Engineer: A phenylalanine juts from a helix of our target, a bacterial AAA-ATPase-like domain-containing protein, and side chains of a 66-residue minibinder gather around it.

The target is: MVDDFEKDNPGFFYNPSKTFIDLYMKSGFYIAELVKRLYNSKCLKNTFPNFEERLKRILENQVCGFVPSPFIYNISTNFIFGNLSRDISRKNFVLEDTIPAAKEGKLQKLVDKYFE

The starting binder is: HLSPAEREYARAKRRLREIFAEWRRDPKNEEARRLARAYALGLIETPGPSAADRAEFEGILREVAQ

Computed backbone of the complex, before any changes:
């Protein structure tokens, strides 16, 4: 049911300052693909020509996600960040199981708590 | 028998072995290399691997690092 809500409402949590959200992260594949596409966009290349600043902008401001367990957190952050600088904050990747909030109809409240 | 955490760990081991096999068949697959690295690191960093499993995961890390 939680996964169905995410599928049925992929744009509901869209915010111009936080463009993309993964409500239940697994390997981080979805986020990593988004980072790749944003990184290669002409808009971001023109605005942030320095690659380190561009990645920092993307990872700290444009993508975010909820990770349901510490183990998945380790796997997904290792995949998304790889060998990137430790100066890039992981604040947008929150260790939180979203299923209870979704079952109570409070998922938007949870999202706003962390990503407003 | 197995806790949810132990089931998650076992599933990740199977997935790592599948990803690593896929990468071995096509070493140019950078995505498979990154996933294998991420899974191996996650499994090593999580308490509980047997000595044999740990040696396996460390071996995988050495191979995909090249």
């Amino acid at each position: 049911m939680v996964d169905d809500f995410e599928k049925d409402n992929p744009g509901f949590f869209y915010n111009p300052s936080k463009t993309f959200i993964d409500l239940y992260m697994k390997s981080g594949f979805y986020i990593a693909e988004l980072v790749k596409r944003l990184y290669n966009s002409k808009c971001l290349k023109n605005t942030f020509p320095n690659f380190e600043e561009r990645l920092k902008r993307i990872l700290e401001n444009q993508v975010c996600g909820f990770v349901p367990s510490p183990f998945i957190y380790n796997i997904s952050t290792n995949f998304i960040f790889g060998n990137l600088s430790r100066d890039i904050s992981r604040k947008n990747f929150v260790l939180e199981d979203t299923i209870p909030a979704a079952k109570e109809g409070k998922l938007q409240k949870l999202v706003d708590k962390y990503f407003e | 028998h197995l806790s949810p955490a132990e089931r998650e760990y076992a599933r990740a081991k199977r997935r790592l072995r599948e990803i690593f096999a896929e990468w071995r068949r096509d070493p140019k697959n950078e995505e498979a290399r990154r996933l294998a690295r991420a899974y191996a690191l996650g499994l090593i960093e999580t308490p509980g691997p047997s000595a044999a499993d740990r040696a396996e995961f460390e071996g995988i890390l050495r191979e995909v690092a090249q």

Analyst: That is the target's F71. The binder's first helix meets it, while the second runs along target I75, N78 and F79. Structures and binding effects here are all computed, not measured, and may be mistaken.

Engineer: Each round changes the incumbent, the best binder so far. What does E8P do?

Analyst: It ranks lower. Binder E8 hydrogen-bonds to target S69 and touches F71 and I72, whereas the variant has no reliable placement. Proline cannot make that side-chain bond and may also strain the first helix.

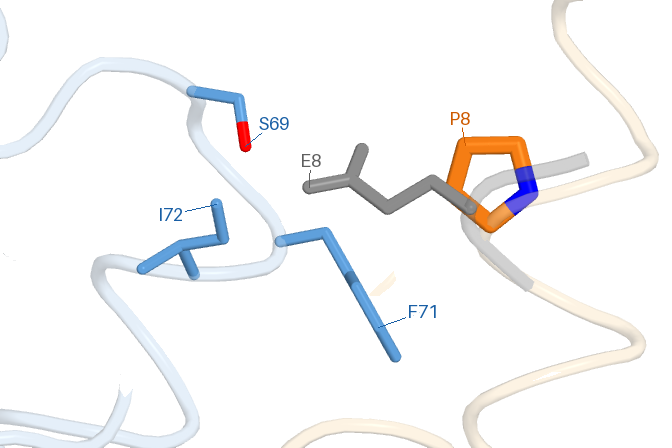
E8P beside target S69, F71 and I72, with the old side chain gray, the new one orange and target residues blue. The close-ups each come from a single predicted structure, whose polar contacts are dashed; the text counts only contacts that most of the models share.

Engineer: And A38M, on the second helix?

Analyst: Computed binding goes down. The alanine nestles against target I75, N78 and F79, and with methionine the docking becomes uncertain. There is probably too little room.

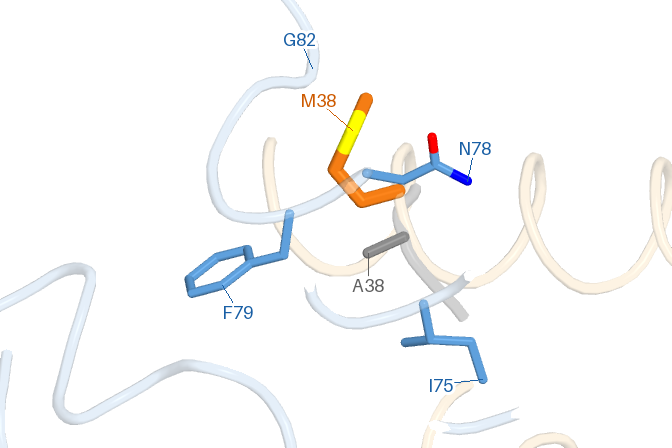
A38M with target I75, N78, F79 and G82.

Engineer: What about T46V, in the binder's loop?

Analyst: Predicted affinity falls. Threonine rests against target F71, but the valine variant finds no dependable fit. Their shapes are similar, so the hydroxyl may matter.

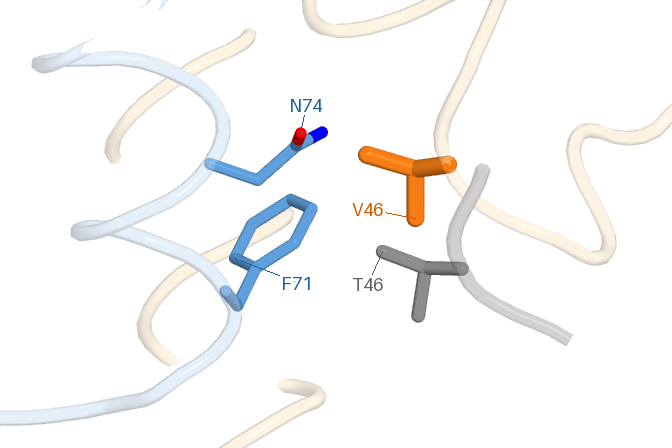
T46V with target F71 and N74.

Engineer: How does Y39W fare?

Analyst: It is less likely to bind, by the model. The tyrosine lies against target I75, and tryptophan leaves the complex unresolved. Perhaps the larger ring fits poorly.

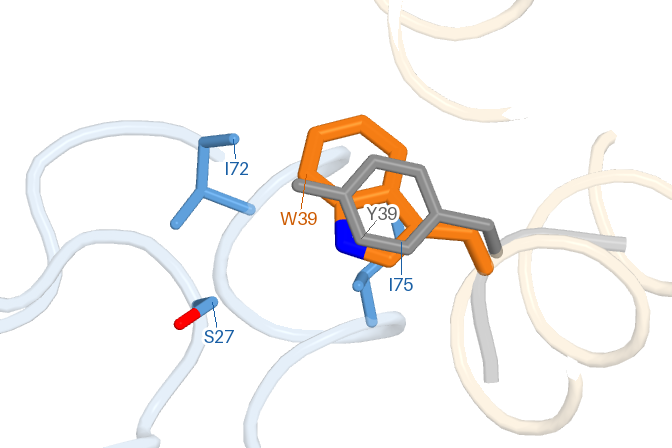
Y39W with target S27, I72 and I75.

Engineer: And G42L?

Analyst: That swap is expected to reduce affinity. The glycine only grazes target F71, I75 and N78, and the leucine variant cannot be placed with assurance. Glycine may be what lets the second helix sit close.

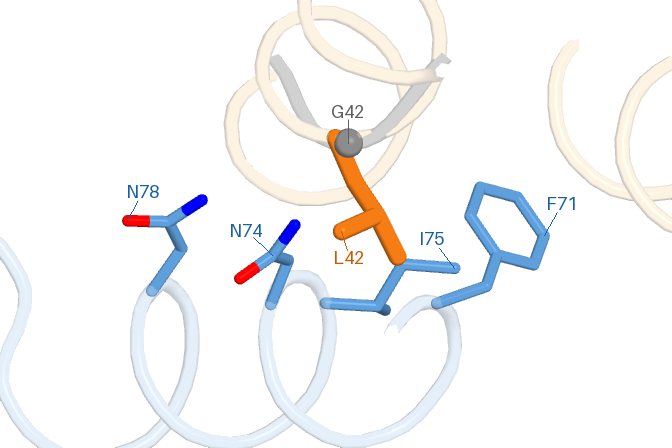
G42L laid onto the earlier design's pose, with target F71, N74, I75 and N78.

Engineer: What happens with L43I?

Analyst: It ranks about level, so the incumbent stays. Either hydrophobic side chain meets target F71. Elsewhere, binder Y9 reaches that ring, while binder E31 comes near the like-charged target E33, and these effects might cancel.

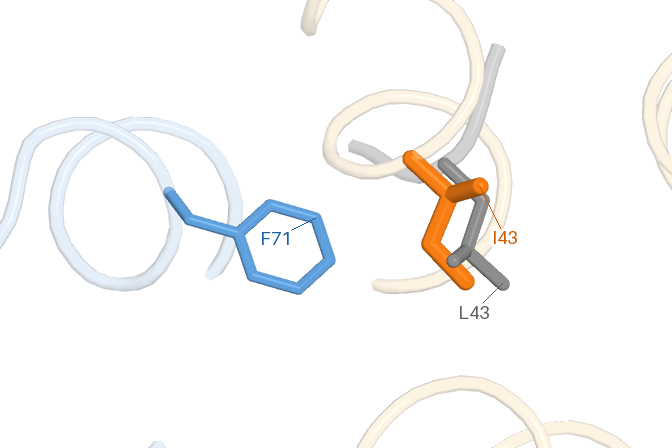
L43I with target F71.

Engineer: What does R34Q do?

Analyst: It ranks lower. The arginine lies along target F79 and hydrogen-bonds to its backbone. Glutamine, shorter and uncharged, may be unable to do both, and no trustworthy arrangement emerges.

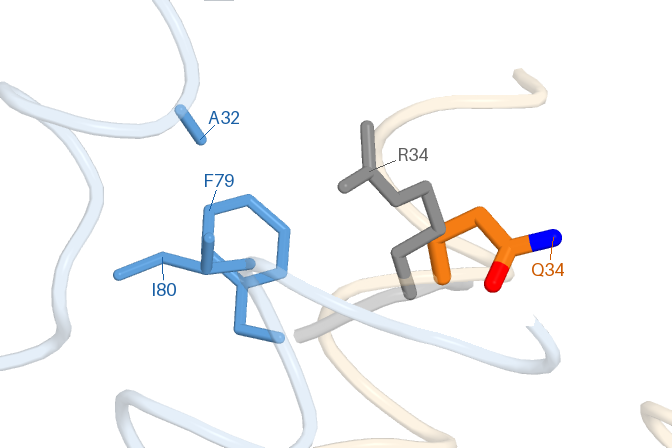
R34Q with target A32, F79 and I80.

Engineer: And E31T, a turn earlier on that helix?

Analyst: Predicted affinity rises sharply, making this the new incumbent. Threonine touches target F29, as glutamate did. Binder Y9 gains contact with F71 and binder E45 hydrogen-bonds to target N74, though binder L41 leaves N78. Removing a negative charge near target E33 may help, but the local contacts alone don't explain so large a gain.

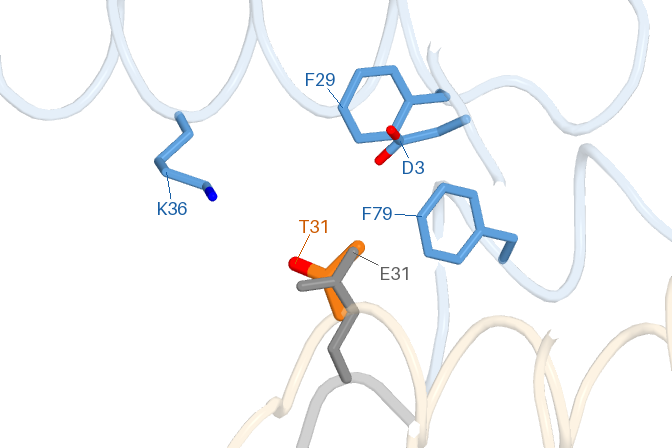
E31T with target D3, F29, K36 and F79.

Engineer: With T31 in place, what about Y39R?

Analyst: Computed binding goes down steeply. The tyrosine now touches target S27 as well as I75, while arginine yields no convincing complex. A flexible, charged side chain is presumably a poor substitute for a ring against isoleucine.

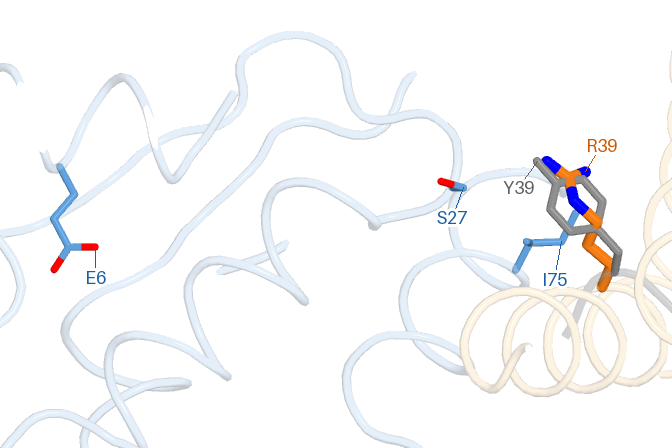
Y39R with target E6, S27 and I75.

Engineer: How does E8I do?

Analyst: It ranks far lower. Isoleucine cannot replace the glutamate's hydrogen bond to target S69, and the binder's position becomes doubtful. Together with proline, this suggests that the polar link matters, even beside hydrophobic F71 and I72.

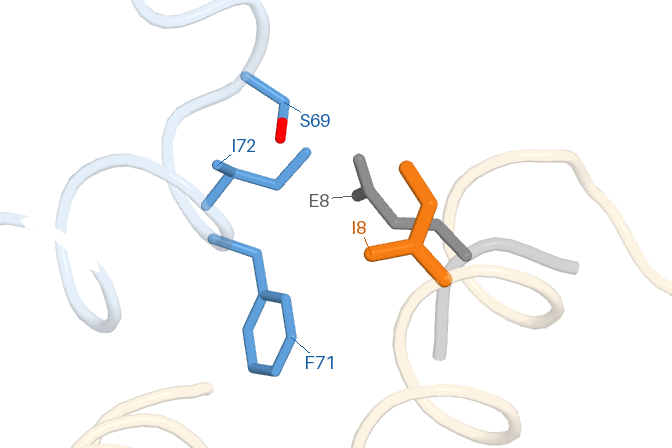
E8I with target S69, F71 and I72.

Engineer: And L43D?

Analyst: The design is much less likely to bind, by the model. Leucine covers part of target F71, and aspartate gives no settled binding mode. Burying a carboxylate against that ring is probably costly.

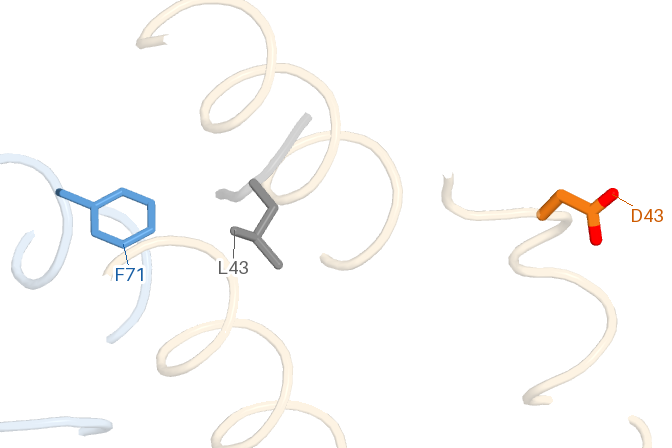
L43D laid onto the earlier design's pose, with target F71.

Engineer: What comes of A12L, on the first helix?

Analyst: It ranks higher and joins E31T in the incumbent. Alanine reached only target F71, while leucine extends to I72 and I75, apparently filling spare hydrophobic space. Binder L41 regains N78, E45 moves its hydrogen bond from N74 to N78, and T46 bonds to N74. In exchange, binder E8 loses touch with I72, and A38 with I75.

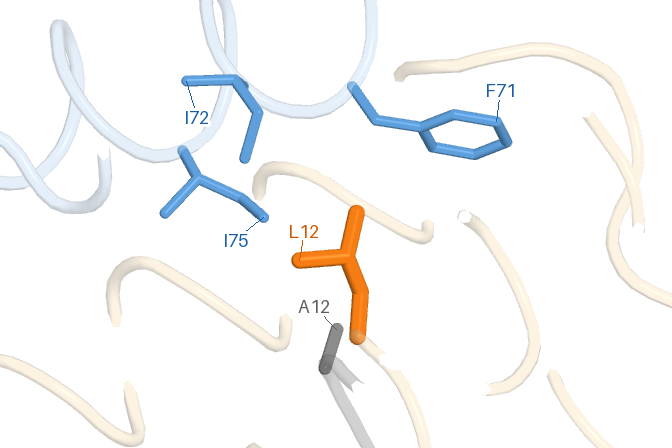
A12L with target F71, I72 and I75.

Engineer: And T46W?

Analyst: Predicted affinity falls a long way. Tryptophan keeps the threonine's contacts with target P70 and F71 but loses its hydrogen bond to N74. Binder E45's bond to N78 also goes, although A38 regains I75. As with valine, the missing hydroxyl is a plausible cause.

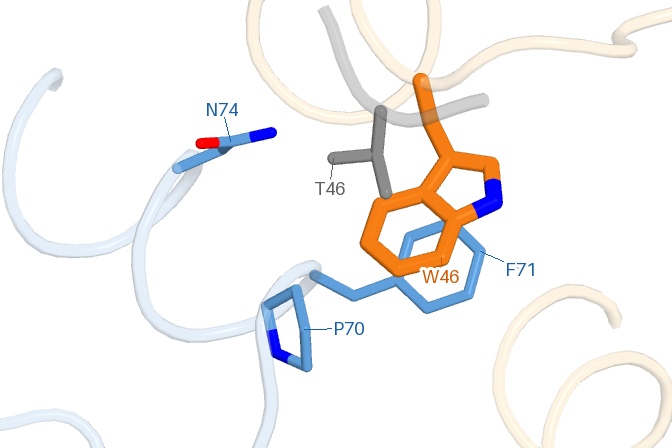
T46W with target P70, F71 and N74.

Engineer: What about Y9L?

Analyst: Computed binding goes up, and the swap is carried forward. Leucine touches target F71 as tyrosine did, and binder P49 now meets the ring too. The smaller side chain may let the loop close in.

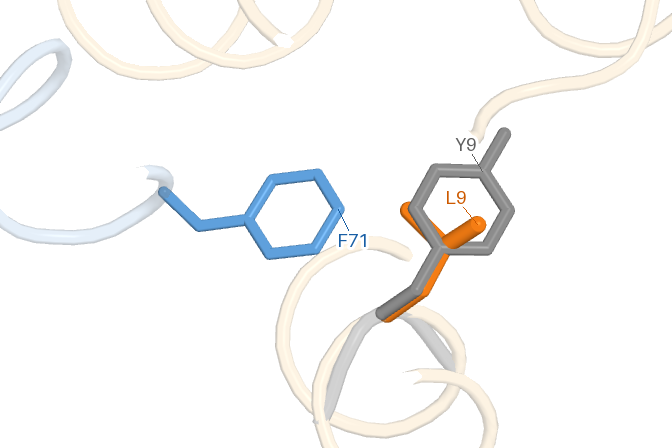
Y9L with target F71.

Engineer: How does Y39L compare with that incumbent?

Analyst: It is expected to reduce affinity greatly. Tyrosine spans target S27 and I75, but the leucine variant has no credible docking. Given tryptophan and arginine too, the spot seems to need tyrosine's particular shape and polar tip.

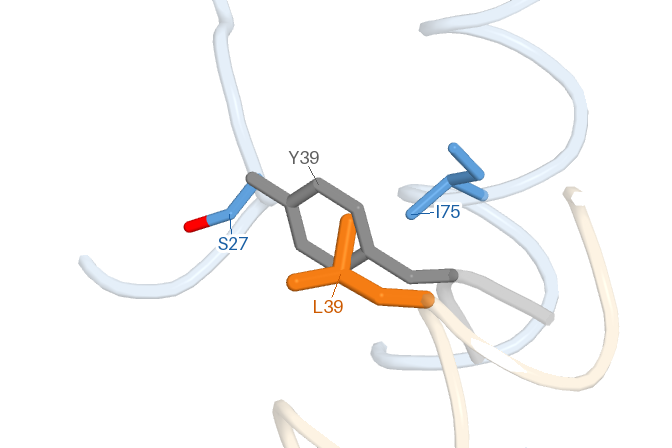
Y39L with target S27 and I75.

Engineer: And L43Y?

Analyst: It ranks much lower. Leucine by now touches both target F71 and I75, and tyrosine keeps only F71. Binder E8 loses F71, while A38 picks up I75. The bulky ring likely disturbs a fit suited to compact aliphatic side chains.

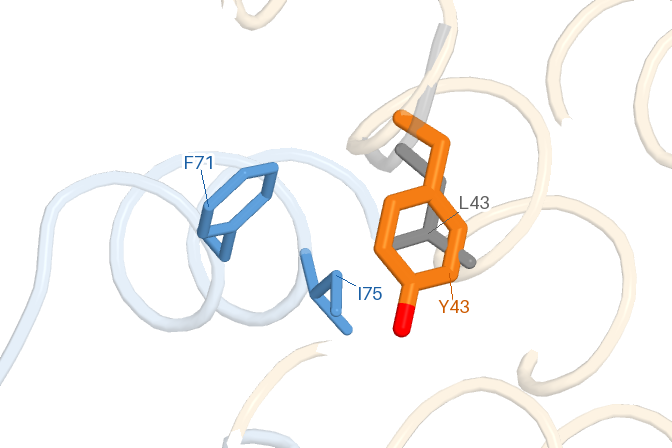
L43Y with target F71 and I75.

Engineer: Which design is best overall?

Analyst: Y9L/A12L/E31T, which ranks far higher than the start and has a confidently predicted interface.

Its sequence is: HLSPAERELARLKRRLREIFAEWRRDPKNETARRLARAYALGLIETPGPSAADRAEFEGILREVAQ

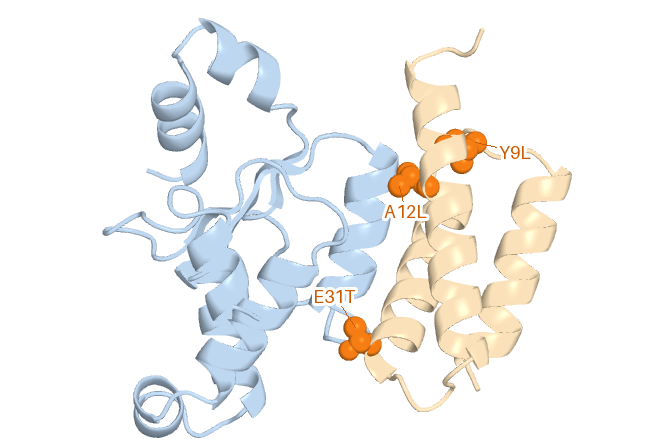
The whole final complex, with the target pale blue, the binder pale orange and side chains that differ from the start as orange spheres.

Engineer: So what does this target want from a binder?

Analyst: The predictions favor a hydrophobic collar around target F71, formed by binder L9, L12, L43 and P49, with L12 extending to I72 and I75. Isoleucine at 43 does about as well in the starting design. Around that core they favor polar anchors: binder E8 to target S69, T46 to N74, and R34 to the backbone of F79. Binder R37 and E45 add bonds to N83 and N78, and L35 and L41 touch F79 and N78, though no swap probes those positions.

They also favor tyrosine at binder position 39, very small residues at 38 and 42, and threonine over glutamate at 31, even though T31 is not among the final contacts. Avoid aspartate or tyrosine at 43, bulk where the second helix lies close to the target, and swaps that give up an anchor's hydrogen bond.